User: The target is a bacterial MoaD/ThiS family protein.

Target sequence: MIIVNFFTTLRSYLKSRQARIYAEDITILELLQRCEIETGKALVSKLIAEDGTLIPGVMILINGQNILHLQGIRTIVRNGADVAIFPPKSTE

Starting minibinder sequence: SFKFGSFVLDLEVEDDGTETLFIENEDTKVYLVLDGDKLQIFFDSPKYGSASKNLSDAQKEKILELIEAAKKYLKSPKFFRHLSRAARKIRQ

Backbone model:
């Protein structure tokens, strides 16, 4: 089981603090698509730009490791991983 | 937002009282999440890499001092109301 923890405004948007995804080895992109199914809300388009890069201000960690230092959205998430997702900061 | 050295500080408070302090410059991010009594840190830097963990009571106390200092500089009525809510949660 992969535990995906949502933070800040993503929690209120998704109406959830976390999602539990049952998979062996999937990419971050696939993981986010699974989270859309679980929450019923669009998520990929809020975090990932059309060119496959993270939208500025997004931070995604796998077991504390930032995917920007790995393979980005193609990084493999293994069974038993903890994933933390931060959307861009809101401003007023 | 509030500047401390090269870092910019921003605070977001959720409806359930969870607070996230964003501390970042162009290459380093430190996010502190206070959720009830639990304080987590998520960081990414070129020198120390990325990690996440729960903070000790001593580390939590040091971080709360930084937040109090930031409140002194933020005099906006909107920002003050957000910070007042956050301060009540941090002091628990």
């Amino acid at each position: 089981m992969i535990i995906v923890n949502f933070f800040t405004t993503l929690r209120s948007y998704l109406k959830s603090r976390q999602a539990r995804i049952y998979a062996e080895d999937i990419t971050i992109l696939e993981l986010l698509q699974r989270c859309e199914i679980e929450t019923g809300k669009a998520l990929v388009s809020k975090l990932i730009a059309e060119d496959g890069t993270l939208i500025p201000g997004v931070m995604i960690l796998i077991n504390g490791q930032n995917i920007l230092h790995l393979q980005g959205i193609r990084t493999i998430v293994r069974n038993g991983a903890d994933v933390a997702i931060f959307p861009p900061k809101s401003t007023e | 937002s509030f500047k401390f050295g090269s870092f910019v500080l921003d605070l977001e408070v959720e409806d359930d009282g969870t607070e996230t302090l964003f501390i970042e410059n162009e290459d380093t991010k430190v996010y502190l999440v206070l959720d009830g009594d639990k304080l987590q840190i998520f960081f990414d830097s070129p020198k120390y890499g990325s990690a996440s963990k729960n903070l000790s009571d001593a580390q939590k106390e040091k971080i709360l001092e930084l937040i109090e200092a930031a409140k002194k500089y933020l005099k906006s009525p909107k920002f003050f109301r957000h910070l007042s809510r956050a301060a009540r949660k941090i002091r628990q």

Reply: Every structure and binding outcome here is predicted by computation rather than measured.

User: The first trial combines Thr18Asp and Phe42Asp in the binder. Thr18 grazes target Arg11 and Arg17, while Phe42 rests against target Phe7, Leu61, Ala84 and Phe86. What happens?

Reply: Predicted binding is greatly reduced, and no reliable complex emerges. A charge facing that hydrophobic patch is the likely cause, though the mutations are not tested separately.

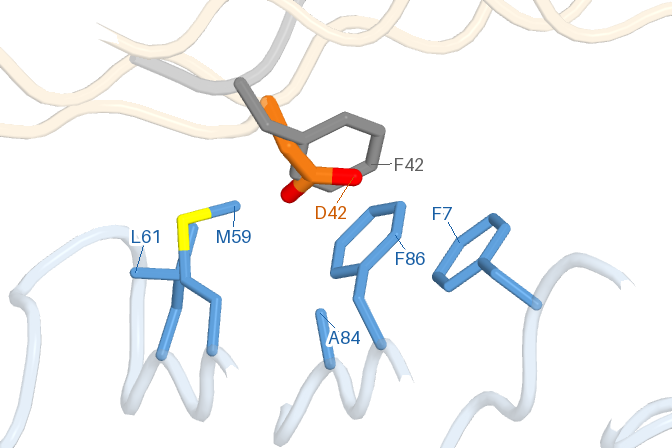
Phe42Asp, with the old side chain gray, the new one orange, and target residues including Phe7, Leu61 and Phe86 blue. In every panel, a dashed line is a polar contact in that particular model; the text counts only contacts that most of the models share.

User: What about Glu24Trp with Ser50Asn? Glu24 forms a salt bridge with target Lys89, and the loop residue Ser50 hydrogen-bonds with target Gly64, Gln65 and Asn66.

Reply: This pair is predicted to bind far worse, with no dependable placement on the target. Tryptophan cannot keep the salt bridge, and asparagine may not fit where serine does.

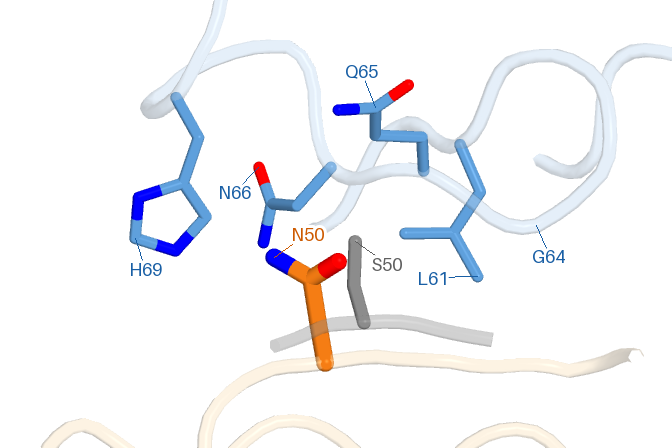
Ser50Asn beside target Gly64, Gln65 and Asn66.

User: And Val33Tyr with Phe42Val? These positions lie on neighboring strands, and both contact target Phe7 and Phe86.

Reply: The design scores far below the baseline and yields no trustworthy pose. An aromatic ring at position 33 apparently cannot stand in for the one at 42, and may crowd the patch.

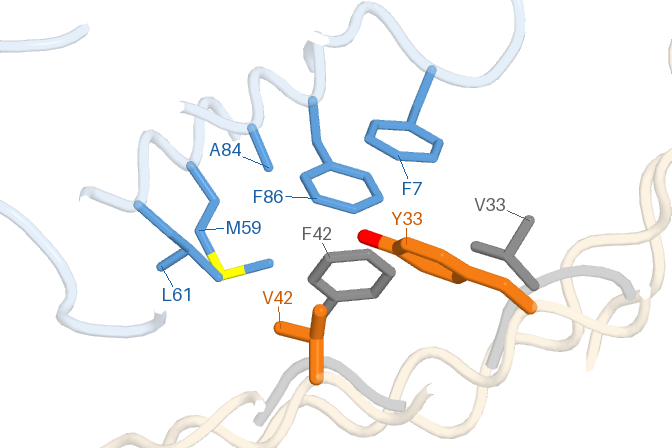
Phe42Val and Val33Tyr facing target Phe7, Leu61 and Phe86.

User: How does Phe42Ile fare alone, replacing the ring on that hydrophobic patch?

Reply: It is predicted to weaken binding. Isoleucine reaches target Leu61 and Phe86 but loses Phe7 and Ala84, suggesting that coverage matters as well as hydrophobicity.

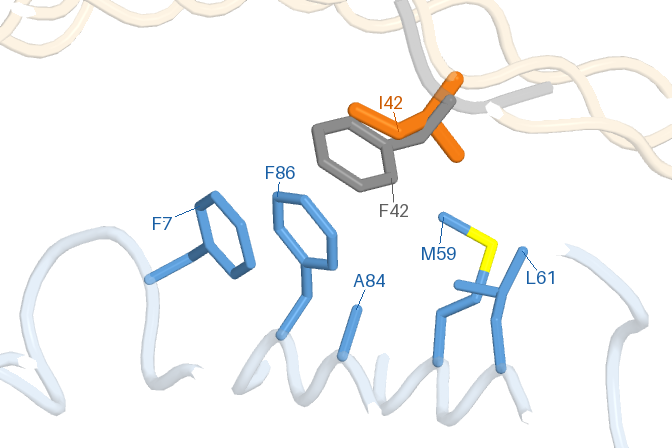
Phe42Ile with target Phe7, Leu61, Ala84 and Phe86.

User: Next are Glu12Arg and Phe22Tyr, both on strands. Glu12 hydrogen-bonds to target Ser90, and Phe22 lies against target Thr8 and Lys89.

Reply: Predicted binding is reduced. Arg12 gives up those hydrogen bonds and only brushes target Thr9, while Tyr22 keeps target Lys89 but loses Thr8. Either loss could contribute.

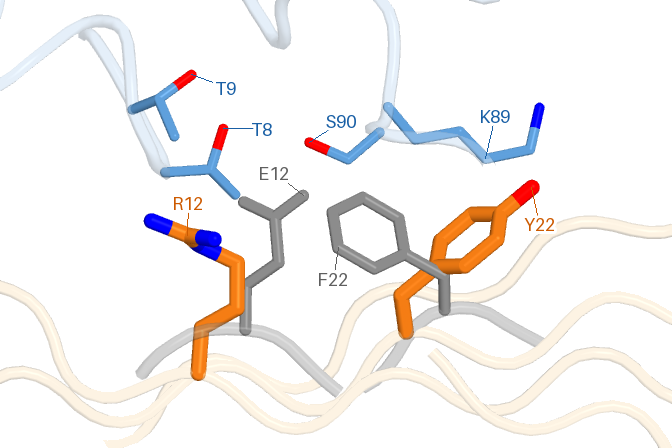
Glu12Arg and Phe22Tyr near target Thr8, Thr9, Lys89 and Ser90.

User: What does Phe42Val do by itself, at the position covering target Phe7, Leu61, Ala84 and Phe86?

Reply: It scores below the baseline. Like isoleucine, valine holds only target Leu61 and Phe86. A complex is still predicted, so Val33Tyr probably added to the damage in the earlier pair.

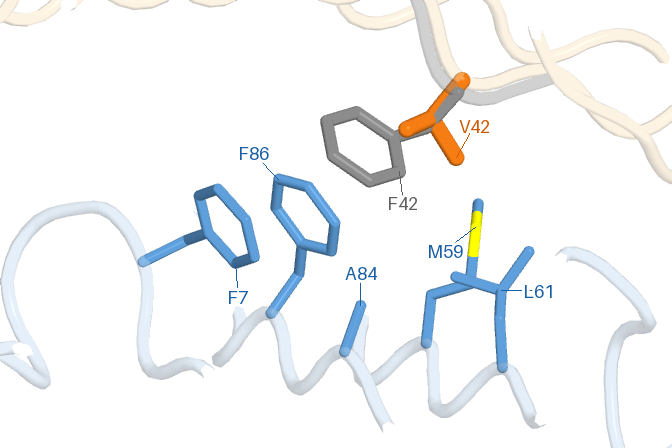
Phe42Val opposite target Phe7, Leu61, Ala84 and Phe86.

User: And Glu12Ser, shortening the side chain that bonds to target Ser90?

Reply: The binder is predicted to bind worse. Ser12 merely grazes target Thr8, and the salt bridge from binder Glu24 to target Lys89 also disappears. Glutamate seems to offer a combination of reach and hydrogen-bond acceptors that serine and arginine lack.

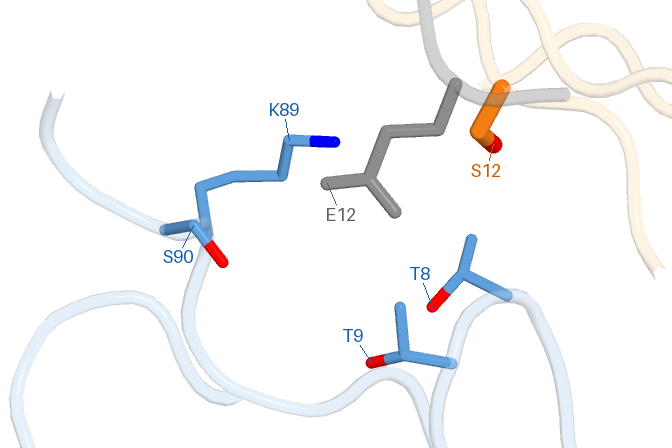
Glu12Ser near target Thr8, Lys89 and Ser90.

User: What about Lys71Met? Lys71 sits in the binder's first helix, with no lasting target contact.

Reply: Predicted binding is greatly improved, and this becomes the baseline. Met71 makes no steady target contact either, and the interface gains none, so contacts do not explain the result. Methionine may help stabilize the binder's own fold.

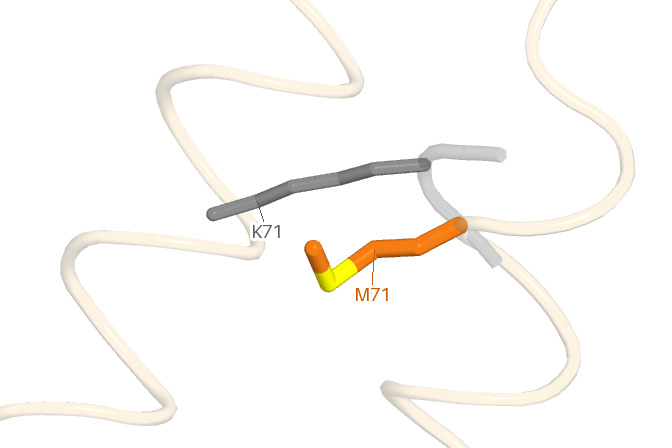
Lys71Met, with the old binder laid onto the new pose and no target residue close enough to draw.

User: With Met71 carried forward, how does Phe42Leu do? Phe42 still covers target Phe7, Leu61, Ala84 and Phe86.

Reply: It is predicted to be severely damaging. Leucine retains only target Leu61 and Phe86, although binder Gln40 now meets target Phe7. None of these aliphatic replacements seems to match the broad, flat ring, but the contacts do not explain the larger drop here.

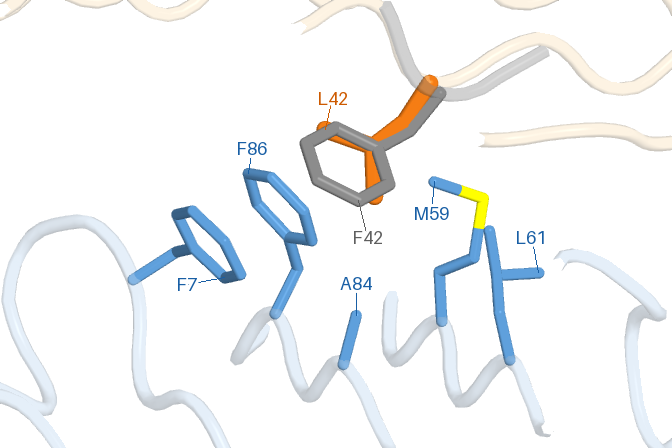
Phe42Leu with target Phe7, Leu61, Ala84 and Phe86.

User: Its strand neighbor Phe43 has no steady contact with the target. What does Phe43Glu do?

Reply: It is predicted to weaken binding. Glu43 also stays off the target, and binder Ser50 loses its backbone hydrogen bond to target Gln65. Side chains alternate faces along a strand, so the charge may be disturbing the binder's core.

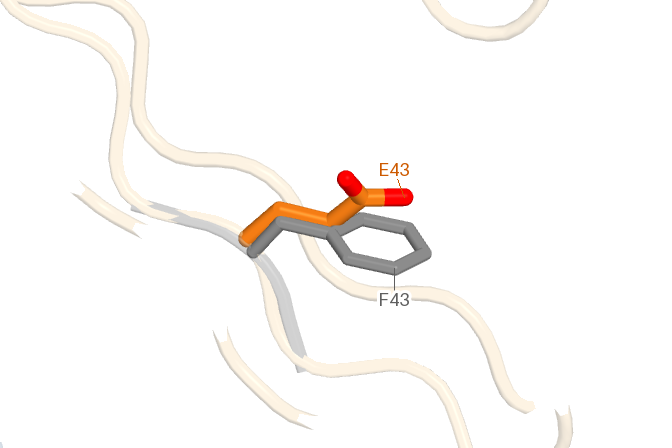
Phe43Glu, with no target residue near enough to show.

User: And Glu14Trp, at a strand position touching target Thr8?

Reply: That scores far below the baseline, even though tryptophan contacts target Thr8 and Thr9. The added contact does not explain the drop. Bulk, or the loss of negative charge near target Arg11, may be unfavorable.

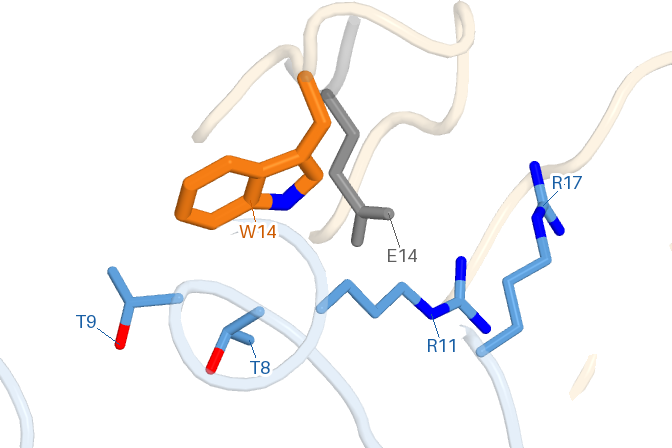
Glu14Trp among target Thr8, Thr9, Arg11 and Arg17.

User: The next trial pairs the loop mutations Asp16Tyr and Ser52Thr. Asp16 has a salt bridge to target Arg17, and Ser52 skims target Asn63 and Gly64.

Reply: Predicted binding is essentially unchanged, and neither is kept. Tyr16 loses steady contact with the target, while Thr52 settles against target Gly64. The effects may both be small, or they may cancel.

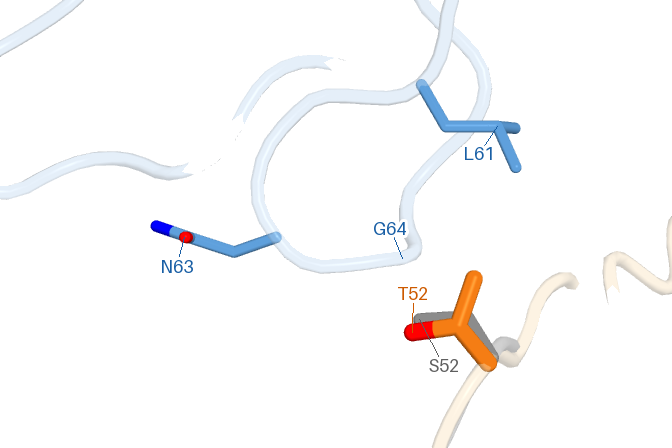
Ser52Thr beside target Leu61, Asn63 and Gly64.

User: What about Thr18Ala with Leu34Ala, both on strands? Thr18 lightly touches target Arg11 and Arg17, and Leu34 has no lasting target contact.

Reply: Together they are predicted to strengthen binding, and both join Met71 in the baseline. The alanines engage the target no more than their predecessors, but binder Glu12 regains a hydrogen bond to target Ser90, and binder Glu24 now rests against target Lys89. The sheet may seat itself better, though neither mutation can be credited alone.

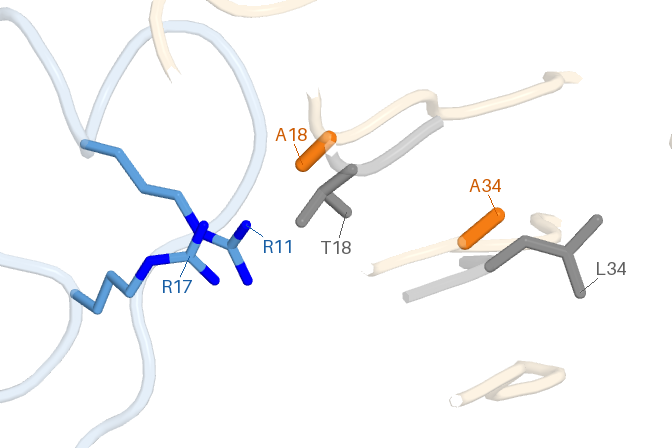
Thr18Ala and Leu34Ala, with target Arg11 and Arg17.

User: How about Lys3Arg in the first strand with Leu55Pro in a loop? Neither original residue steadily contacts the target.

Reply: Predicted binding is reduced. The new residues also stay clear, yet binder Glu12 loses its hydrogen bonds to target Ser90, and binder Phe22 leaves target Thr8. That suggests an indirect effect through the binder's shape.

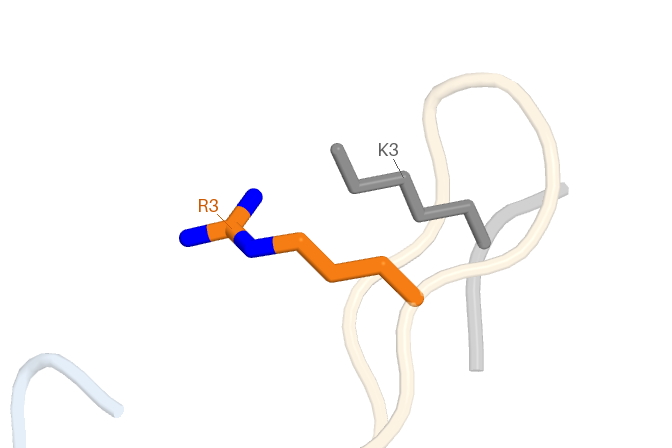
Lys3Arg, with no target residue within drawing distance.

User: Next come Asp44Glu and Ala51Glu. On its strand, Asp44 hydrogen-bonds to target Asn66 and His69, while the loop backbone at Ala51 bonds to that of target Gly64.

Reply: The pair is predicted to bind much worse. Those bonds survive, and Glu44 also leans on target His69, but binder Glu12 loses its bonds to target Ser90 and binder Phe22 parts from target Thr8. Longer side chains at one edge may shift the binder enough to loosen the other.

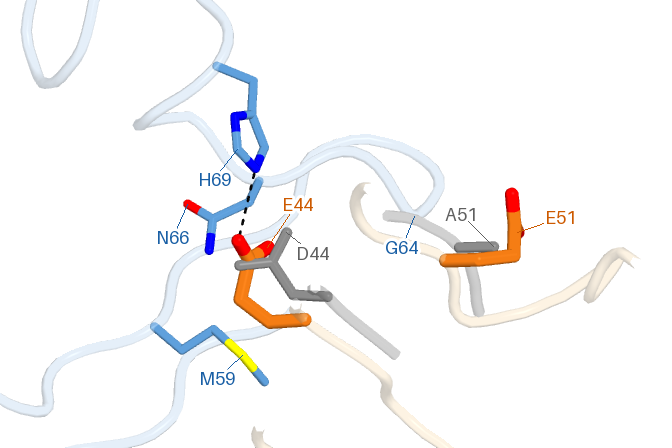
Asp44Glu and Ala51Glu near target Met59, Gly64, Asn66 and His69.

User: And Phe22Tyr with Ser50Ile? Phe22 contacts target Thr8 and Lys89, and Ser50 bonds to the target loop from Gly64 to Asn66.

Reply: Predicted binding is sharply reduced, with no reliable arrangement of the complex. Isoleucine lacks the hydroxyl that bonds to the target's backbone, which is a plausible cause, but Phe22Tyr may contribute too.

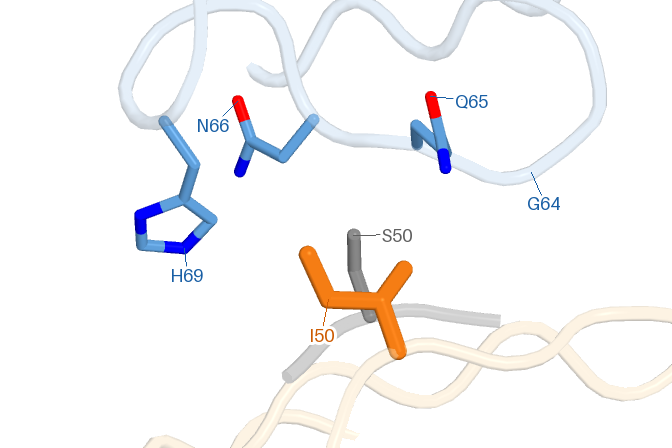
Ser50Ile beside target Gly64, Gln65, Asn66 and His69.

User: What does Val8Glu do? Val8 lies on the second strand without a steady target contact.

Reply: It is predicted to be highly damaging. Glu8 only brushes target Lys89 and forms no salt bridge. The contacts offer little explanation, though valine may support the strand better than glutamate.

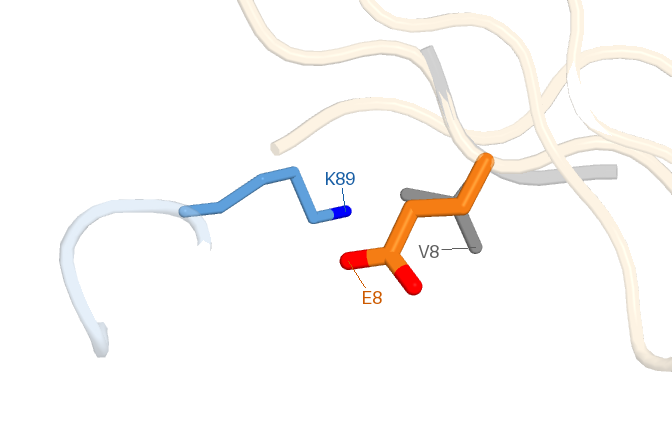
Val8Glu near target Lys89.

User: And Asp15Ile, in a loop that just reaches target Ser12?

Reply: It scores far below the baseline. Ile15 has no lasting target contact, binder Glu12 loses its bonds to target Ser90, and binder Phe22 comes off target Thr8. Aspartate often suits turns, so isoleucine may distort this loop and the adjoining strands.

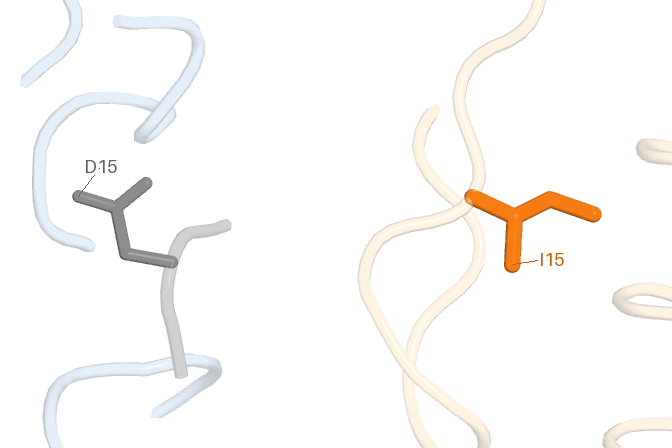
Asp15Ile, with the old binder laid onto the new pose and no target residue close enough to draw.

User: What about Leu55Pro alone, at the loop position that makes no steady target contact?

Reply: It is predicted to weaken binding even without Lys3Arg. Pro55 stays off the target, but binder Asp10 loses its salt bridge to target Lys89, and binder Glu12 its bonds to target Ser90. Proline's restricted backbone may reshape the binder.

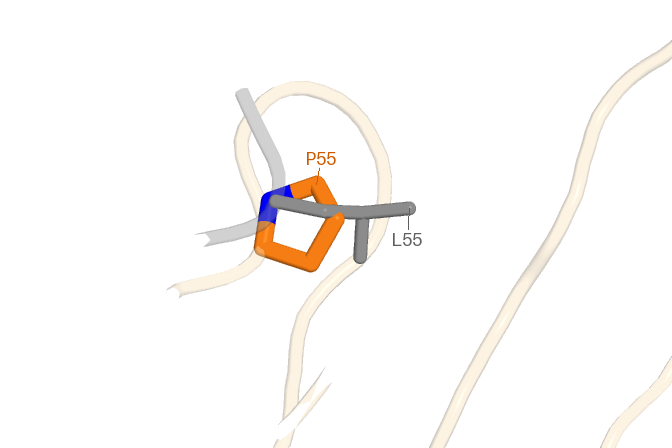
Leu55Pro, with no target residue near enough to show.

User: Which design comes out best overall?

Reply: The one carrying Thr18Ala, Leu34Ala and Lys71Met, which is predicted to bind far better than the start and has a confidently modelled interface.

Final sequence: SFKFGSFVLDLEVEDDGAETLFIENEDTKVYLVADGDKLQIFFDSPKYGSASKNLSDAQKEKILELIEAAMKYLKSPKFFRHLSRAARKIRQ

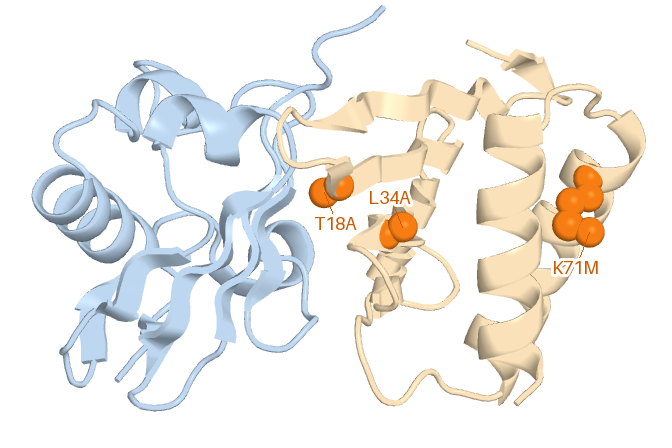
The final complex, with the target pale blue, the binder pale orange, and the side chains changed by Thr18Ala, Leu34Ala and Lys71Met as orange spheres.

User: What does this target want from a binder?

Reply: The predictions favor a sheet that covers the target's hydrophobic Phe7, Met59, Leu61 and Phe86 with binder Tyr31, Val33 and Phe42. At position 42, phenylalanine is favored over every aliphatic side chain tried.

At one edge, they favor acidic binder residues: Asp10 and Glu24 for target Lys89, Glu12 for target Ser90, and Glu14 beside target Thr8, which binder Phe22 also contacts. Nearby, binder Asp35 pairs with target Arg11 and Arg17. At the other edge, they favor the binder's short Asp44, Ser50 and Ala51, which hydrogen-bond to the target's Gly64 to Asn66 loop and His69, although these positions are only changed in paired mutations.

The predicted gains come from positions with little or no target contact: methionine at 71, and alanines at 18 and 34 together. Such positions also carry risk, since the predictions disfavor glutamate at 8 or 43, isoleucine at 15 and proline at 55, probably because the binder's fold must hold both polar edges against the target at once.